# Fitting a nanobody to a helical face and a strand

A binder for this site on 4a-hydroxytetrahydrobiopterin dehydratase faces two kinds of chemistry. Aromatic and aliphatic side chains on a helical surface call for nonpolar partners of matching shape, while an adjoining loop and strand offer backbone groups that need well-aligned hydrogen bonds.

Target sequence: MLVATSCILRSYPLYTTLFRRNMSKLSESQRDTLLKPLLDSNGWAMVTDRDAIKKSYVFSDFNEAFGFMSRVALRADKVDHHPEWFNVYNKVEVTLSTHDCQGLSTRDVDLAKFCDKVAKASKQ

Starting nanobody (VHH): QLQLVESGGGLVQAGGSLRLSCTASGSAVYLGWFRQGPGKEREFVAVIITSSGSTYYVDSVKGRFTISRDNAKNTLYLQMNSLKSEDTAVYYCAAFPSPTIMKLYWGKGTRVTVSS

A model of the two together, with the target as the first chain:
């Protein structure tokens, strides 16, 4: 995992370029190839007036919902990219956007796919 | 930063009891216990929703484990009764401190070993 922080990036210009690759907004091509399938086929939707995606999951009970949140949180820590969330009992809404680029990046796409994988393995 | 410090782990015979404690340095939306057994993924054990006081348990510990909280001491407890060998794990105190950011904080863990 490449680390992209302002302190490290300022000292090493080549690192800045490499690390910023994952922090950049999705290009139009990436939106067509990476984002569009999430929107069209996997139940993700654009957030109104924000370059962000969201999806709501409904699980069989709180235990399954909390299990989902916990697994996503563990991945989020590993990749240093944390979703926004809202939970009421068996329902979890996940919102993804990348603060560093004020919009969607490949990190959001990657985490969205992981959320769907975890949810598919969970009892809904 | 939210800091979580566990204590109370140890070696206990099957059928025995242990009480785990966790002191927290701040507030959280969810406070709970997770465990990681040998060769297994970390799994949820018990959780309190701090706003309502509601508690939830994984099925394998229902009726044997009780999660509780002392708000005055900002301390979380896990009373573990009727311990089984399958309860052998490192137990982690955990918290979601933010209502909007999916970030989970952990303690260093405390080891519980249940012998036959």
């Amino acid at each position: 995992m490449l680390v992209a922080t302002s302190c490290i990036l300022r000292s090493y210009p080549l690192y800045t370029t490499l690390f910023r690759r994952n922090m950049s907004k999705l290009s139009e091509s990436q939106r067509d190839t990476l984002l569009k399938p999430l929107l069209d086929s996997n139940g993700w939707a654009m957030v109104t007036d924000r370059d962000a995606i969201k999806k709501s999951y409904v699980f069989s009970d709180f235990n399954e919902a909390f299990g989902f949140m916990s697994r996503v949180a563990l991945r989020a820590d590993k990749v240093d990219h944390h979703p926004e969330w809202f939970n009421v009992y068996n329902k979890v809404e996940v919102t993804l956007s990348t603060h560093d680029c004020q919009g969607l990046s490949t990190r959001d796409v990657d985490l969205a796919k992981f959320c769907d994988k975890v949810a598919k393995a969970s009892k809904q | 930063q939210l800091q979580l410090v566990e204590s109370g782990g140890g070696l206990v015979q099957a059928g025995g009891s242990l009480r785990l404690s966790c002191t927290a340095s701040g507030s959280a939306v969810y406070l709970g216990w997770f465990r990681q057994g040998p060769g297994k993924e970390r799994e949820f054990v018990a959780v309190i929703i701090t706003s309502s006081g509601s508690t939830y348990y994984v099925d394998s510990v229902k009726g044997r484990f009780t999660i509780s909280r002392d708000n005055a001491k900002n301390t979380l407890y896990l009373q573990m009764n009727s311990l089984k060998s399958e309860d052998t794990a490192v137990y982690y105190c955990a918290a979601f401190p933010s209502p909007t950011i999916m970030k989970l904080y952990w303690g260093k863990g405390t080891r519980v070993t249940v012998s036959s």

Residues are numbered sequentially along each chain, not by an antibody scheme. Every structure and outcome here is a computed prediction, not a laboratory measurement.

The starting nanobody is the first working design. Its Y30, F34, F44, V47, I49, Y56 and F96 gather around target F62 and F66. Binder residues 100 to 102 hydrogen-bond to target P83 and W85, and binder K103 forms a salt bridge with target D77.

## 1. Y56R/F96H

The Y56R/F96H mutant is predicted to bind far more weakly. Binder Y56 originally rests on target F62, and F96 on target F66, A73 and W85. With both made more polar, the nanobody cannot be placed reliably, and the effects of the two swaps cannot be separated.

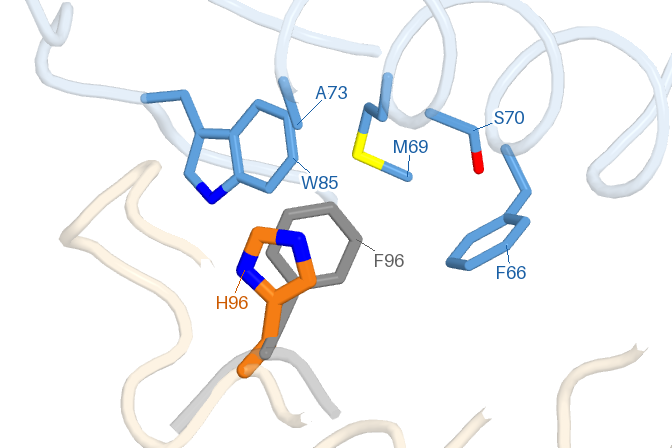
F96H is shown with the old side chain gray, the new one orange, and target F66, A73, W85 and their neighbors blue. Dashes in these pictures mark polar contacts in a single prediction; the text goes by what most predictions agree on, which may be fewer bonds.

## 2. I101Y

I101Y leaves predicted affinity about unchanged and is not kept. The tyrosine lies against target H82 and hydrogen-bonds to it, but the backbone bond to target W85 disappears, possibly an even trade.

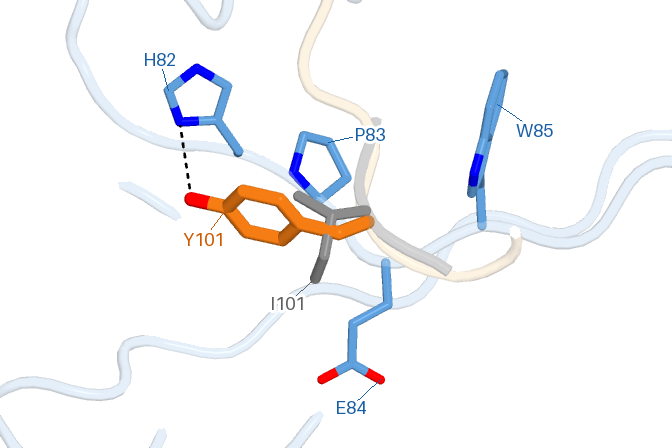
I101Y is shown beside target H82, P83, E84 and W85.

## 3. Y30F

By the score, Y30F is level with the working design, which stays. Phenylalanine keeps the packing against target F62, F66 and W85 and adds M69, but loses the hydrogen bond to target N87. Binder V47 also leaves target F62. The hydroxyl appears dispensable.

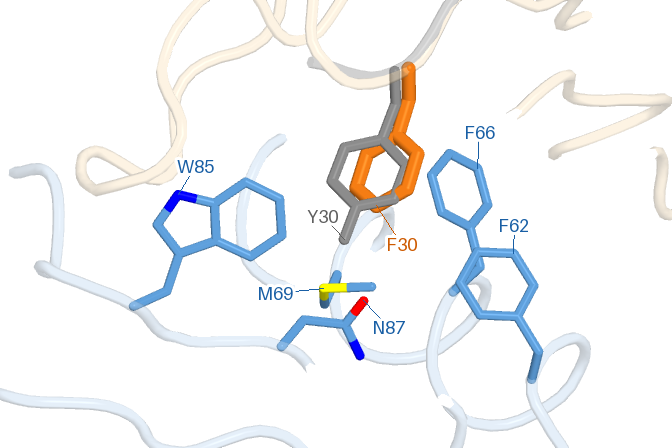
Y30F is shown among target F62, F66, M69, W85 and N87.

## 4. Y56W/I101Y

Y56W/I101Y is expected to reduce affinity. Tryptophan extends from target F62 to N63 and Y89, while binder F44 loses target N63. Binder Y101 again exchanges target W85 for H82. Since that swap is neutral alone, the bulkier W56 is the likelier cause, despite its wider reach.

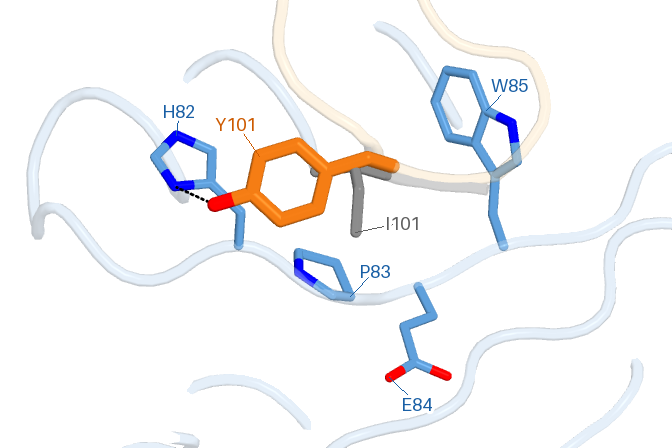
I101Y is shown along target H82 to W85.

## 5. Y56W/F96V

The Y56W/F96V mutant is far inferior by the score. Binder W56 stays on target F62, but V96 reaches only target W85, giving up F66 and A73. Binder Y30 and F44 lose packing too. The drop exceeds that of mutant 4, suggesting that valine is too small to replace this ring.

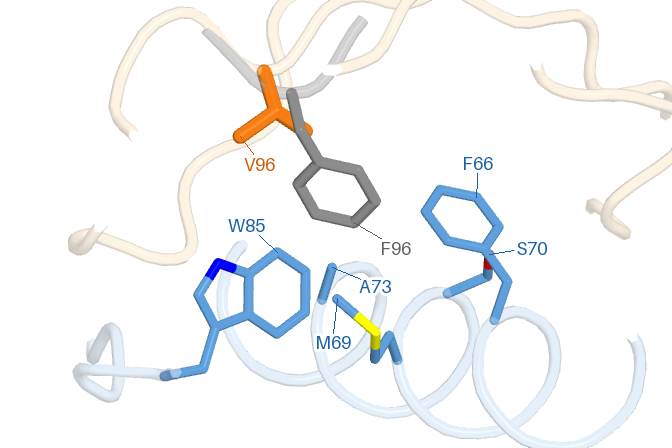
F96V is shown facing target F66, A73 and W85.

## 6. T100V/I101Y

T100V/I101Y makes little difference to predicted binding and is set aside. Both new side chains touch target E84, and both positions keep their backbone bonds to target W85. The added packing brings no evident benefit.

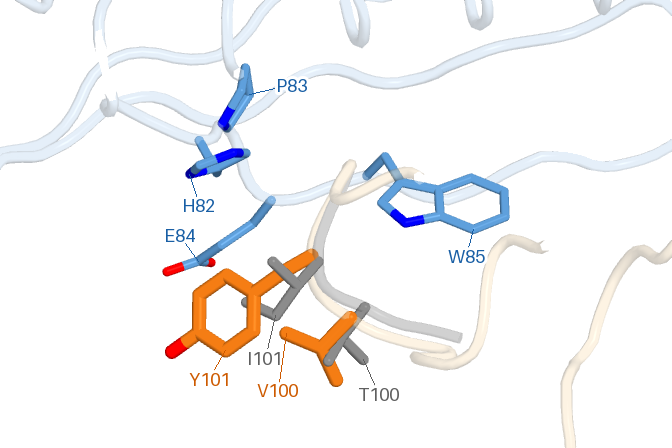
T100V and I101Y are shown beside target H82 to W85.

## 7. I101W/M102V

Weaker binding is predicted for I101W/M102V. Binder W101 loses the backbone bond to target W85 and only grazes the surface. Binder V102 retains target A73, P83 and W85 but falls short of M69 and V72, which methionine reaches. Either loss could contribute.

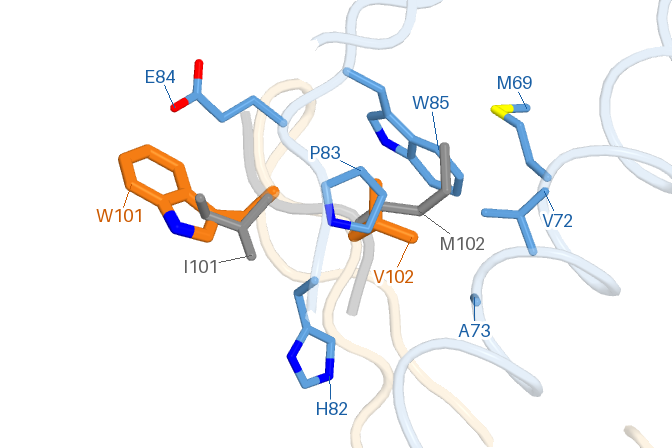
I101W and M102V are shown with target M69, V72, A73, P83 and W85.

## 8. M102L

M102L is expected to enhance affinity, and this mutant becomes the working design. Leucine gives up target M69 but keeps V72, A73, P83 and W85, along with the backbone bond to P83. Its branched, less flexible side chain may suit this nonpolar hollow better, although the contacts alone do not explain the gain.

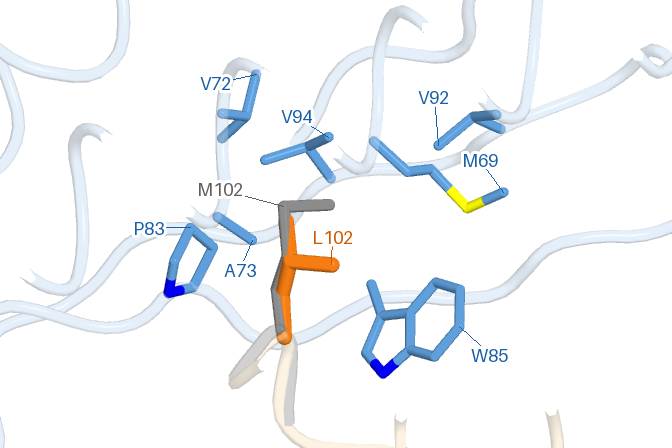
M102L is shown among target M69, V72, A73, P83 and W85.

## 9. Y56I/T100L

With Y56I/T100L, predicted binding is much weaker. Binder I56 touches target F62 and N63, but neighboring binder Y57 loses its backbone bond to N63. Binder L100 preserves the backbone pairing with target W85. The lost bond may matter, though neither swap is isolated.

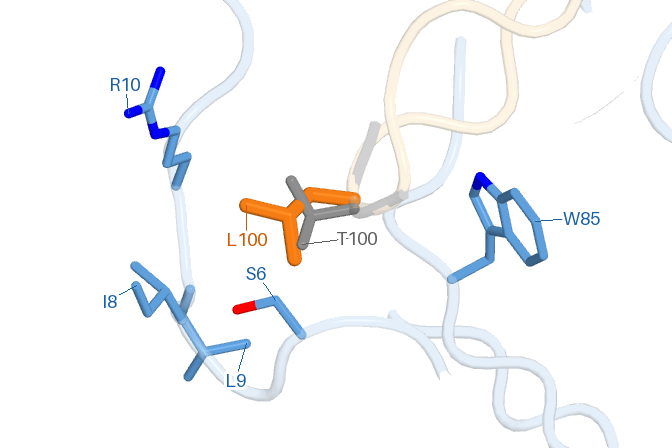
T100L is shown near target S6, I8, L9, R10 and W85, with the old binder laid onto the new pose.

## 10. I101N/L102M

I101N/L102M is expected to reduce affinity sharply. Methionine regains target M69 but loses A73 and the backbone bond to P83, while binder positions 98 and 101 lose their backbone bonds to target W85. Methionine makes the P83 bond in the starting design, so the polar N101 may be unsettling the loop.

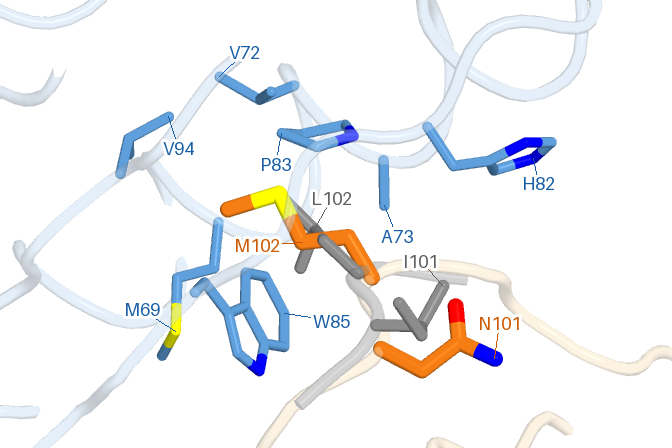
I101N and L102M are shown with target M69, A73, P83 and W85.

## 11. Y30M

Y30M is inferior by the score. Methionine still meets target F62, F66 and W85, but loses M69 and the hydrogen bond to N87. Phenylalanine forgoes that bond without penalty in mutant 3, so the missing aromatic ring is the more plausible explanation.

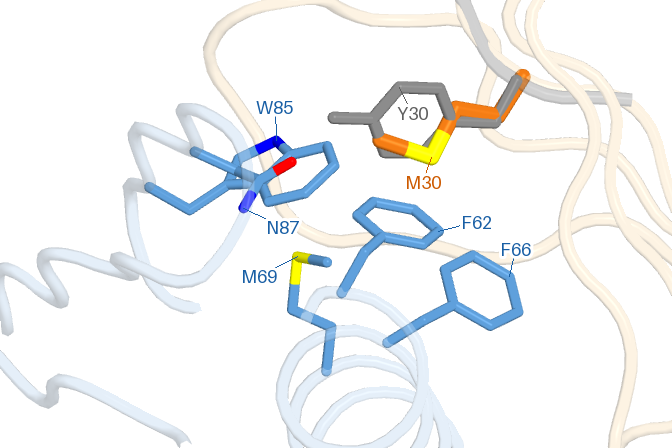
Y30M is shown among target F62, F66, M69, W85 and N87.

## 12. Y30G/I101L

The Y30G/I101L mutant is predicted to bind much more weakly, and no dependable arrangement of the complex emerges. Glycine removes the ring that lies against target F62, F66, M69 and W85. This is chemically the harsher swap, but I101L may share responsibility.

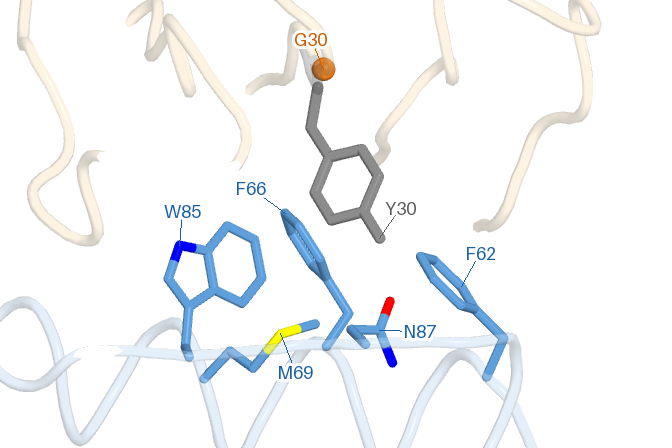
Y30G is shown near target F62, F66 and W85, with the mutant laid onto the earlier design's pose.

## 13. I49P/T100V

Tighter binding is predicted for I49P/T100V, and both swaps join the working design. Proline only brushes target F62, where isoleucine packs, and valine keeps the backbone pairing with target W85. Elsewhere, binder V29 gains target W85 and binder R42 gains target L74, suggesting a small shift in how the nanobody sits.

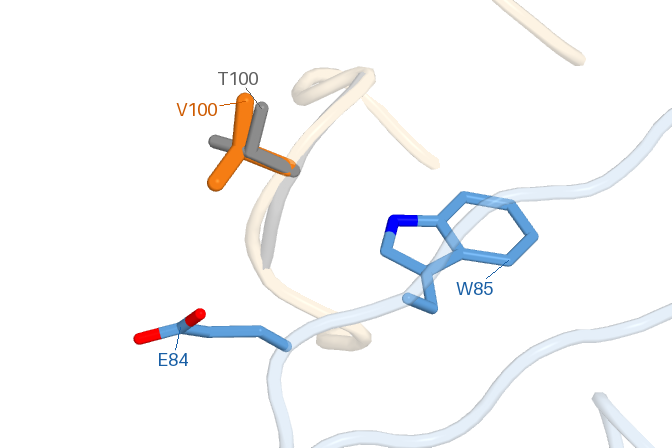
T100V is shown beside target E84 and W85.

## 14. S98I/V100I

By the score, S98I/V100I is far inferior. Binder I100 adds packing on target E84, but position 98 loses its backbone bond to target W85. Binder V29 also leaves that tryptophan, and binder K103 loses a hydrogen bond to target H82. The extra bulk may distort the loop.

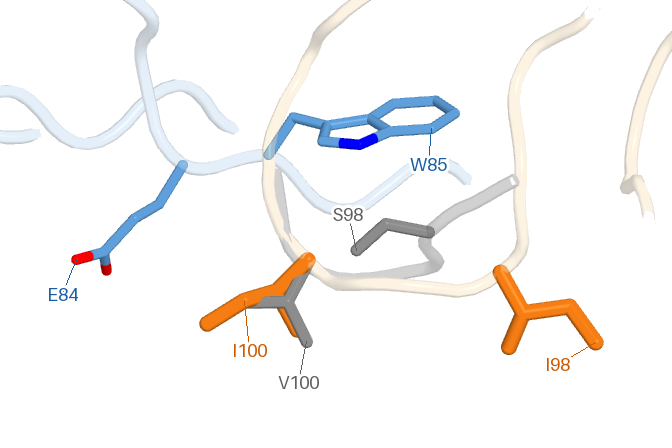
S98I and V100I are shown beside target E84 and W85.

## 15. F96W/L104H

A large reduction in affinity is expected from F96W/L104H. Binder W96 keeps target F66 and W85 but loses A73, while binder H104 keeps target A73 and adds L74. An oversized ring, a polar group on a nonpolar patch, or both could be responsible.

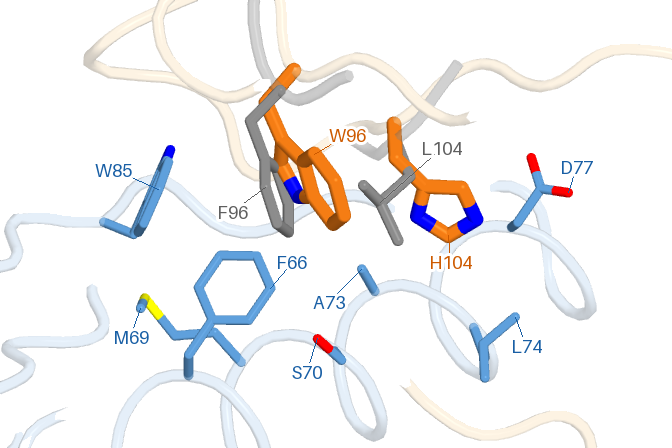
F96W and L104H are shown with target F66, A73, L74 and W85.

## 16. S98E/L102M

S98E/L102M is predicted to bind far more weakly. Binder position 98 again loses its backbone bond to target W85, and methionine exchanges target A73 for M69. Undoing the favorable leucine swap probably explains part of the drop, and replacing a small serine with a charged glutamate may add to it.

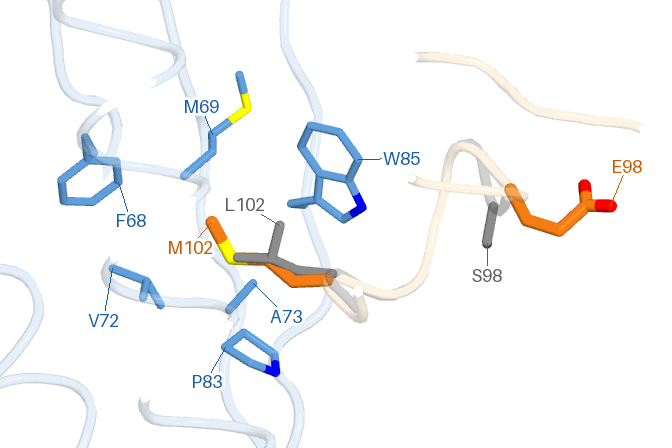
S98E and L102M are shown with target M69, V72, A73, P83 and W85.

## 17. S52D/P97A

The S52D/P97A mutant is superior by the score and becomes the working design. Neither position touches the target consistently, before or after. Binder L102 shifts from target A73 to M69, binder L104 gains target S70, and binder K103 loses its hydrogen bond to target H82. The benefit seems indirect, and these contacts do not reveal which swap supplies it.

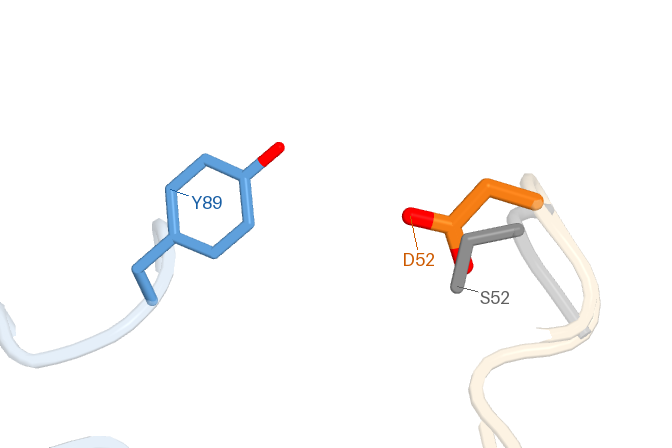
S52D is shown with target Y89.

## 18. V100T

V100T has no appreciable effect on predicted affinity, so valine stays. The backbone pairing with target W85 survives, although binder V29 loses contact with that residue. This neutral reversal suggests that I49P supplies the gain in mutant 13.

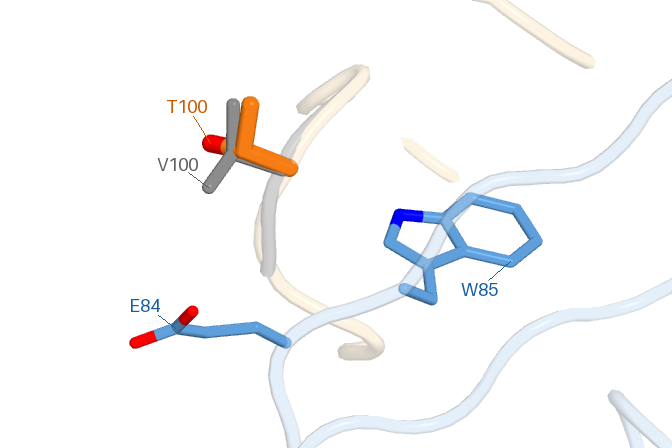
V100T is shown beside target E84 and W85.

## What the target wants

The best design carries I49P/S52D/P97A/T100V/M102L. It is far superior to the start by the score, and its interface is modelled with confidence.

Final sequence: QLQLVESGGGLVQAGGSLRLSCTASGSAVYLGWFRQGPGKEREFVAVIPTSDGSTYYVDSVKGRFTISRDNAKNTLYLQMNSLKSEDTAVYYCAAFASPVILKLYWGKGTRVTVSS

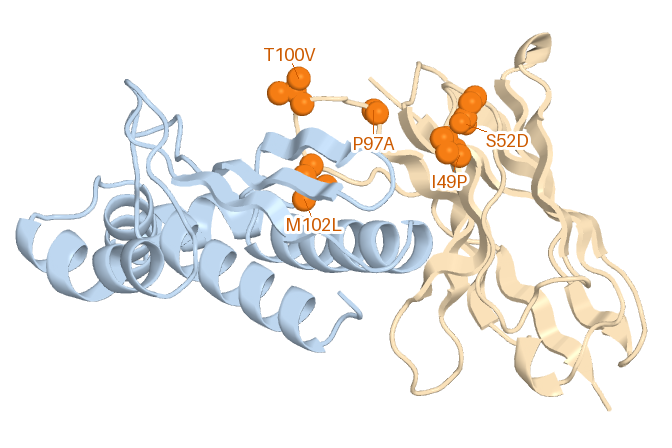
The final complex is shown with the target pale blue, the binder pale orange and the side chains that differ from the start as orange spheres.

The predictions favor aromatic rings against target F66 and W85: tyrosine or phenylalanine at binder position 30, and phenylalanine at 96. They also favor keeping binder Y56 on target F62. Every mutant altering 56 or 96 fares worse, although each carries a second swap.

Along target P83 to W85, the preference is for backbone hydrogen bonds from binder positions 98 and 100 to 102. Serine suits 98, threonine or valine suits 100, and 101 accepts isoleucine or tyrosine. Leucine is preferred to methionine at 102, beside target V72. In the final model, binder K103 and E41 add salt bridges to target D77 and R71, respectively, but their worth is untested.

The predictions argue against removing the central rings, introducing polar groups on the nonpolar face, and crowding the loop at binder position 98. Extra contacts alone are a poor guide, since several enlarged side chains add them without benefit, while swaps with no direct contact can improve the predicted fit.